User: The target is a DUF7661 family protein from Enterobacterales, possibly a single domain of it. What site does this 90-residue minibinder sit on?

Target: MMVFNVFGRTIGVKAAESGWKLYRVDLTENKHSPLRGYVIPPDVELNDLTQWLDDIFHEMATAENSEVKHLK

Starting binder: GREELEERLERFLREYQRLMLRVQRGEGELPEIAEELRELLEDIQAARDELRAMPEYPDLAKRYRRAGRSIHGLYYFTRRLVAEERAAAQ

Modelled complex:
Amino acid sequence: MMVFNVFGRTIGVKAAESGWKLYRVDLTENKHSPLRGYVIPPDVELNDLTQWLDDIFHEMATAENSEVKHLK
Amino acid sequence: GREELEERLERFLREYQRLMLRVQRGEGELPEIAEELRELLEDIQAARDELRAMPEYPDLAKRYRRAGRSIHGLYYFTRRLVAEERAAAQ
């Protein structure tokens, strides 16, 4: 599972046949749960995931948390 | 012009929010919501094509891209829910 910092939130992304599934990730407790309401389309390439996360969660951006970063 | 495109974008975003809330609350039939999302996605993709022909509004094209991707993702999520519901009914 790929892990991103999305405007201060830790989001996991996992490939599936129906598209990229999103997860809320807690790195401190090493837990994750499904993040409902979104599936990134299956034809989106791995290199484009950061921009897609930026675009779909842009409203969460703040002055303190203004970027999407691939963590691992 | 620009004002018309901004008004259209506001309508797209209001409809997206309405459909998102129905999906979250389980209000209405998922296949019908998915069809509404498909139509909304088609409509905003056409608007994005219009904006590609208008290089004078790059900031607005970016806002349309974000809205379009939000609609696209919710559509695929809703399609997955429809598929899961049909599989569970077998």

Reply: The site combines a target loop, running from Arg36 to Pro42, with a helical patch carrying Trp52, Asp55 and His58. The binder lays its third helix across both, with Arg65, Arg66 and Arg69 at the helical patch and Gly73, Tyr76 and Phe77 along the loop. All structures and binding changes here are predictions, not measurements.

User: Would the binder substitution Phe77→Leu disrupt binding to the target?

Reply: Yes, binding is predicted to weaken. Phe77 rests against target Arg36, Gly37, Tyr38 and Val39, whereas leucine reaches only Gly37 and Val39. The backbone hydrogen bond from binder Gly73 to target Val39 also goes. Leucine is hydrophobic but probably lacks the breadth to cover this loop.

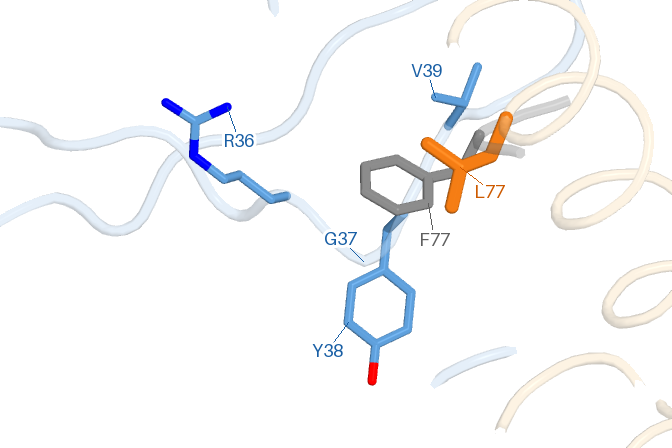
Phe77→Leu, with the old side chain in gray, the new one in orange, and target Arg36, Gly37, Tyr38 and Val39 in blue. In every panel, a dashed line is a polar contact in that particular model; the discussion ignores those that don't recur across predictions.

User: Summarise what Arg69→Gln does to binding.

Reply: Greatly reduced predicted binding. Arg69 forms a salt bridge with target Asp55, lies against Trp52 and makes a backbone hydrogen bond with Tyr38. With glutamine, the binder sits differently and this residue touches target Pro41 instead. The shorter, neutral side chain cannot form the salt bridge, which may explain the shift.

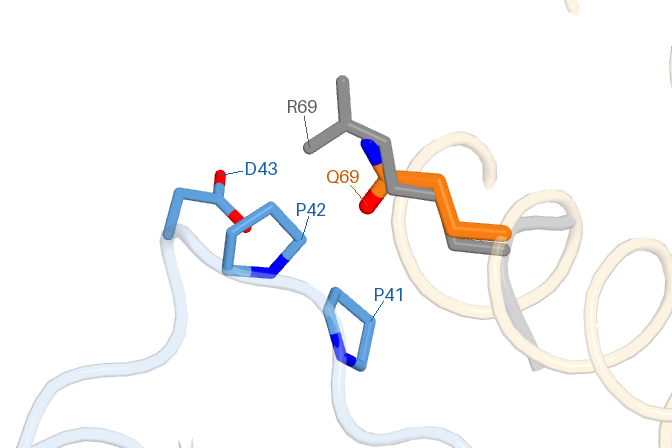
Arg69→Gln near target Pro41, Pro42 and Asp43, with the old binder laid onto the new pose.

User: Does Tyr76→His impair binding?

Reply: Yes, the prediction is much worse. Tyr76 covers target Val39, Pro41 and Pro42, while the histidine variant cannot be placed reliably on the target. Aromatic faces stack well on prolines, and histidine's smaller, more polar ring probably suits this nonpolar patch less well.

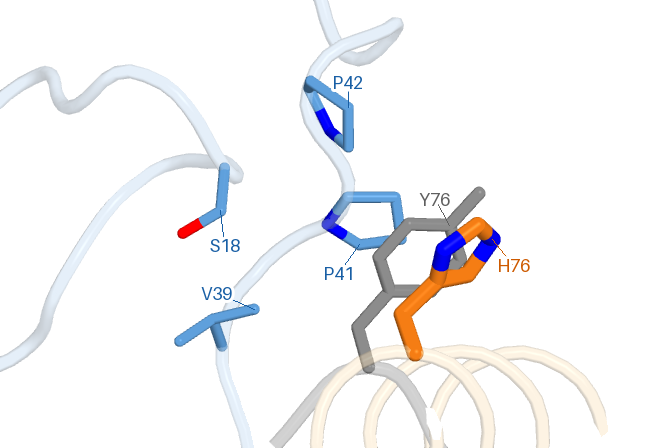
Tyr76→His beside target Ser18, Val39, Pro41 and Pro42.

User: Does Arg66→Tyr weaken binding?

Reply: Yes, modelled binding falls sharply. Arg66 contacts target His58 and pairs with Asp55, and with tyrosine no convincing complex emerges. The cause could be the lost charge or a rigid ring fitting poorly where a flexible chain lay.

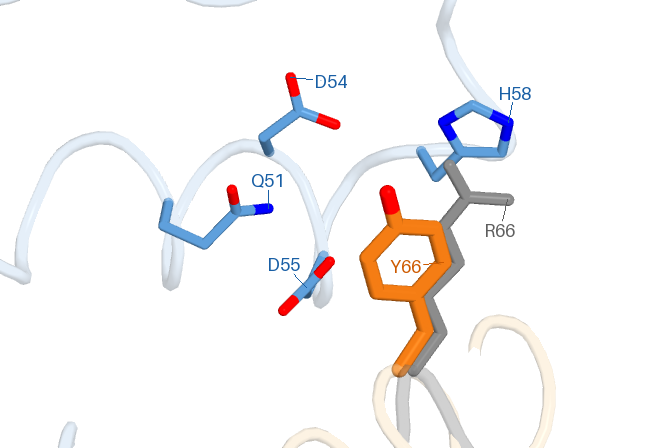
Arg66→Tyr laid onto the earlier design's pose, near target Gln51, Asp54, Asp55 and His58.

User: Is the Phe77→Lys variant a stronger or weaker binder than the current lead?

Reply: Much weaker, by prediction. The ring spanning target Arg36 to Val39 is gone, and the binder's position becomes uncertain. Lysine offers no flat face, and its positive charge may be unwelcome near target Arg36.

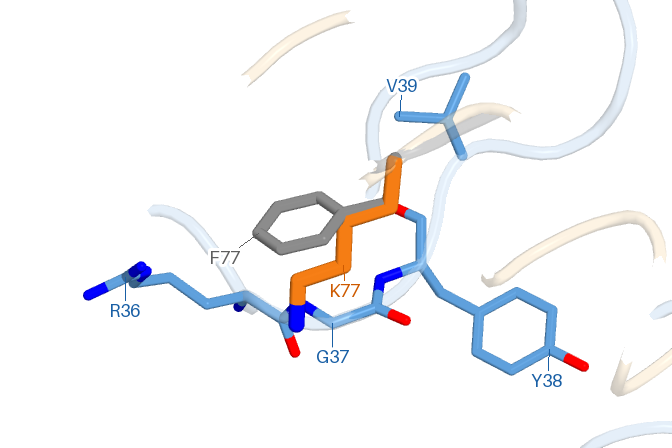
Phe77→Lys laid onto the earlier design's pose, beside target Arg36 to Val39.

User: State whether Arg69→Tyr is favourable or unfavourable for binding.

Reply: Strongly unfavourable in the predictions. Tyrosine could in principle lie against target Trp52, but it cannot replace arginine's charge pairing with Asp55. That explanation is an inference, as there is no dependable bound structure to inspect.

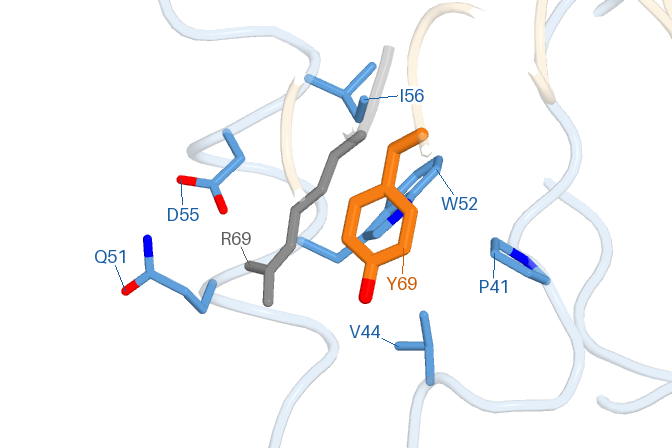
Arg69→Tyr among target residues including Pro41, Trp52 and Asp55.

User: Would Ser70→Tyr disrupt binding?

Reply: Yes, severe disruption is predicted. Ser70 only grazes target Tyr38, Asp55 and Ile56, yet the tyrosine variant finds no clear seat. A small residue with light contacts need not mark spare room, and the ring probably crowds the interface.

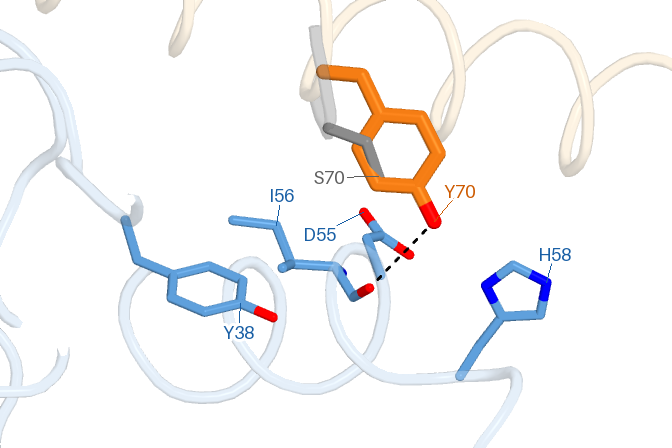
Ser70→Tyr near target Tyr38, Asp55, Ile56 and His58.

User: What is the binding consequence of Phe77→Asn?

Reply: Reduced predicted binding. Asparagine still touches target Gly37, Tyr38 and Val39 but misses Arg36, and binder Gly73 loses its hydrogen bond, as with leucine. Binder Arg80 is no longer close to the like charge of target Lys21, but any relief seems too small to compensate.

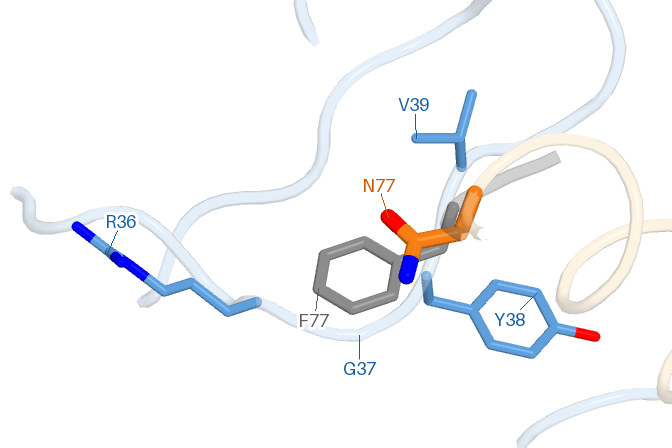
Phe77→Asn beside target Arg36, Gly37, Tyr38 and Val39.

User: Does Phe77→Tyr impair binding to the target?

Reply: No, it improves predicted binding, and this variant becomes the current lead. Tyrosine keeps the contacts from target Arg36 through Val39, although binder Arg66 loses its salt bridge to target Asp55. The hydroxyl may suit a partly exposed loop, but the contacts do not explain the gain.

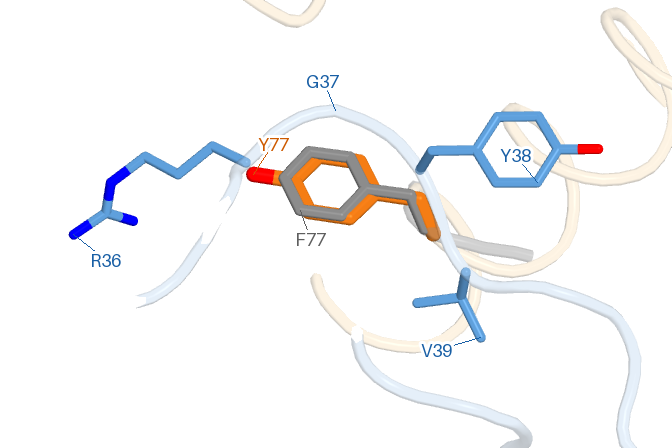
Phe77→Tyr beside target Arg36, Gly37, Tyr38 and Val39.

User: With Tyr77 carried into this round, does Tyr76→Leu weaken binding?

Reply: Yes, a large loss is expected. Without the ring over target Val39, Pro41 and Pro42, the binder has no well-defined placement. Together with histidine, this suggests that neither a smaller ring nor hydrophobicity alone is enough.

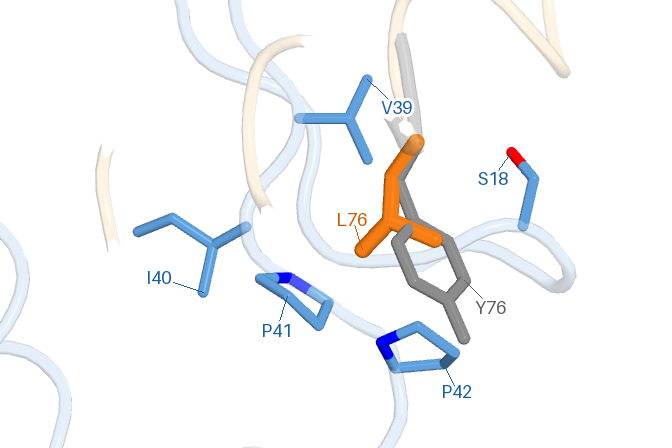
Tyr76→Leu laid onto the earlier design's pose, near target Ser18 and Val39 to Pro42.

User: Is Arg69→Ala stronger or weaker than the current lead?

Reply: Far weaker, as modelled. Alanine still touches target Trp52 but gives up the salt bridge to Asp55. Elsewhere, binder Gly73 and Tyr76 lose their interactions with target Val39, and binder Tyr77 loses target Arg36. Arg69 therefore appears to help seat the helix well beyond its own position.

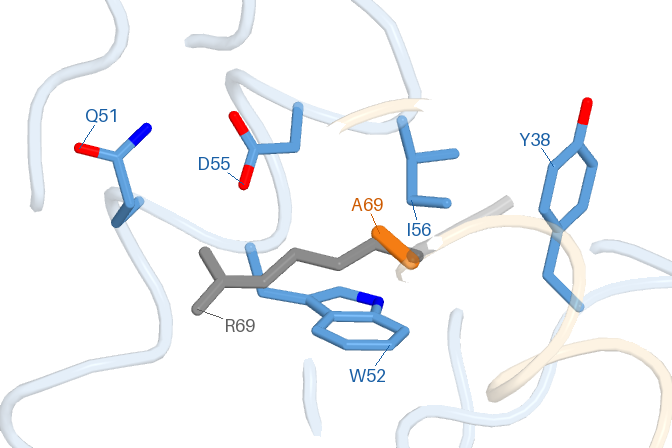
Arg69→Ala near target Tyr38, Gln51, Trp52, Asp55 and Ile56.

User: Is Gly73→Trp favourable or unfavourable?

Reply: It is predicted to be highly unfavourable. Having no side chain, Gly73 can approach closely enough for a backbone-to-backbone hydrogen bond with target Val39. Tryptophan yields no trustworthy complex, most likely because its bulk holds the chains apart.

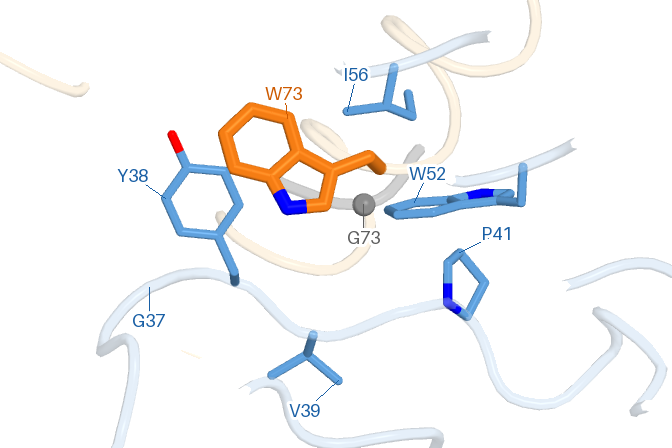
Gly73→Trp among target residues including Tyr38, Val39, Pro41 and Trp52.

User: Would Tyr77→Ser disrupt binding?

Reply: Yes, computed binding drops steeply. Tyrosine covers target Arg36 to Val39, while with serine it is unclear how the binder would sit. Serine keeps a hydroxyl but no ring, suggesting that the aromatic surface is what this loop mainly needs.

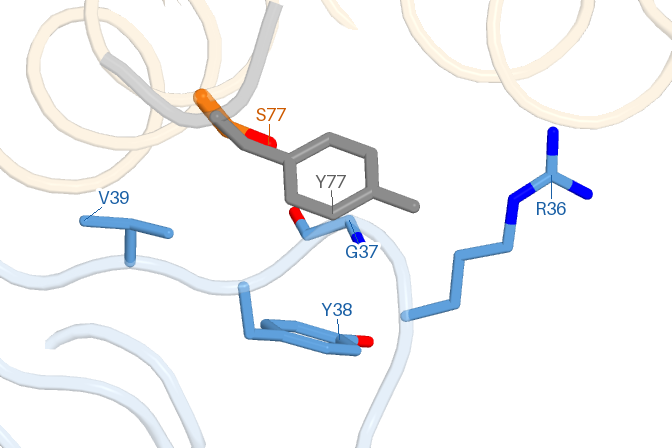
Tyr77→Ser beside target Arg36, Gly37, Tyr38 and Val39.

User: Summarise the effect of Arg69→Met.

Reply: Much reduced binding is predicted, with no reliable arrangement of the two chains. Methionine is long and flexible enough that it might lie on target Trp52, but it has no charge for Asp55. Every replacement tried here removes that charge, making it a plausible common cause.

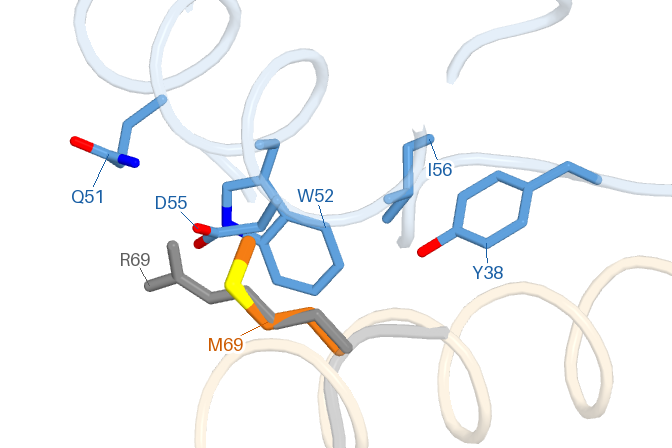
Arg69→Met laid onto the earlier design's pose, near target Tyr38, Trp52 and Asp55.

User: Does His72→Glu impair binding?

Reply: No, it greatly improves predicted binding, and the variant becomes the current lead. Glutamate lies against target Pro41 and Trp52, as histidine does. A new hydrogen bond appears elsewhere, between Tyr16 on the binder's first helix and target Tyr38. That bond may contribute, though the local contacts do not show why glutamate encourages it.

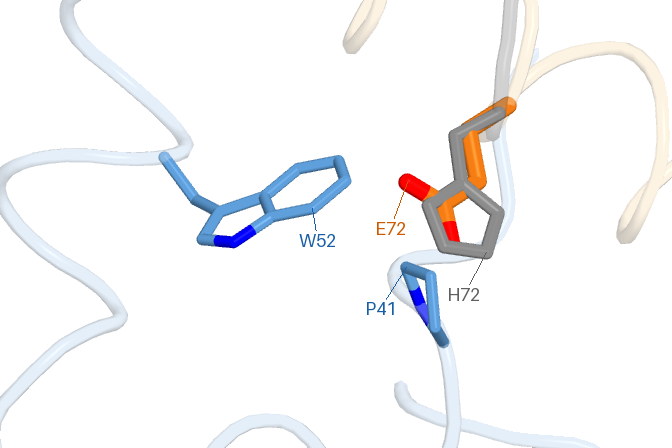
His72→Glu beside target Pro41 and Trp52.

User: With Glu72 and Tyr77 carried into this round, does Tyr76→Arg weaken binding?

Reply: Yes, by a wide margin in the predictions. Tyrosine's contacts with target Val39, Pro41 and Pro42 give way to an uncertain placement. A flexible, charged side chain is probably a poor match for these nonpolar residues.

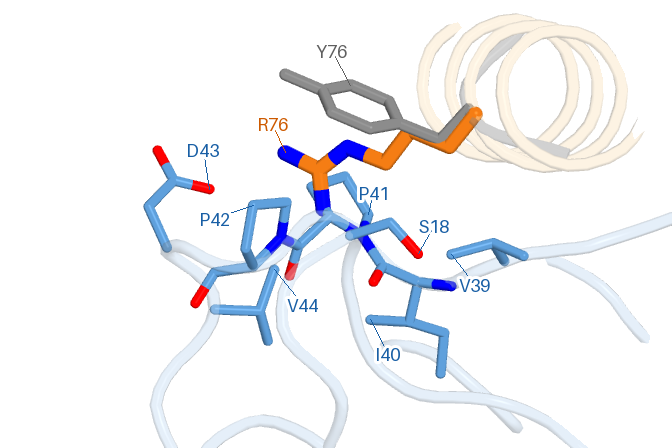
Tyr76→Arg laid onto the earlier design's pose, near target Ser18 and Val39 to Val44.

User: Which design comes out best overall?

Reply: The one carrying Phe77→Tyr and His72→Glu. It is predicted to bind far better than the starting design, and its interface is modelled with confidence.

Final binder: GREELEERLERFLREYQRLMLRVQRGEGELPEIAEELRELLEDIQAARDELRAMPEYPDLAKRYRRAGRSIEGLYYYTRRLVAEERAAAQ

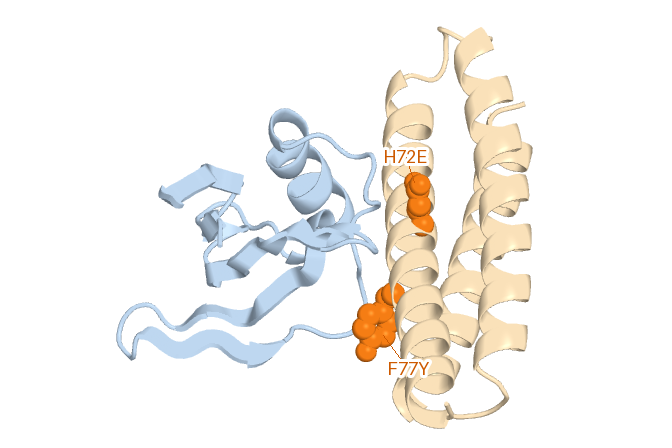
The final complex, with the target in pale blue, the binder in pale orange, and the substituted Glu72 and Tyr77 side chains as orange spheres.

User: What does this target want from a binder?

Reply: The predictions favour a closely seated helix with broad aromatic rings along the target loop. Binder position 76 prefers tyrosine over target Val39, Pro41 and Pro42. Position 77 prefers tyrosine, then phenylalanine, across target Arg36 to Val39. Smaller, aliphatic or positively charged replacements fare worse at both.

At the target's helical patch, they favour binder Arg69 against target Trp52 and Asp55, and arginine over tyrosine at binder position 66. Binder Arg65 also pairs with target Asp55, though no round tests it. Glutamate is preferred to histidine at binder position 72, where it comes with a hydrogen bond from binder Tyr16 to target Tyr38.

The predictions argue against neutral side chains at binder position 69 and against bulky rings at positions 70 and 73, where serine and glycine appear to let the two backbones meet.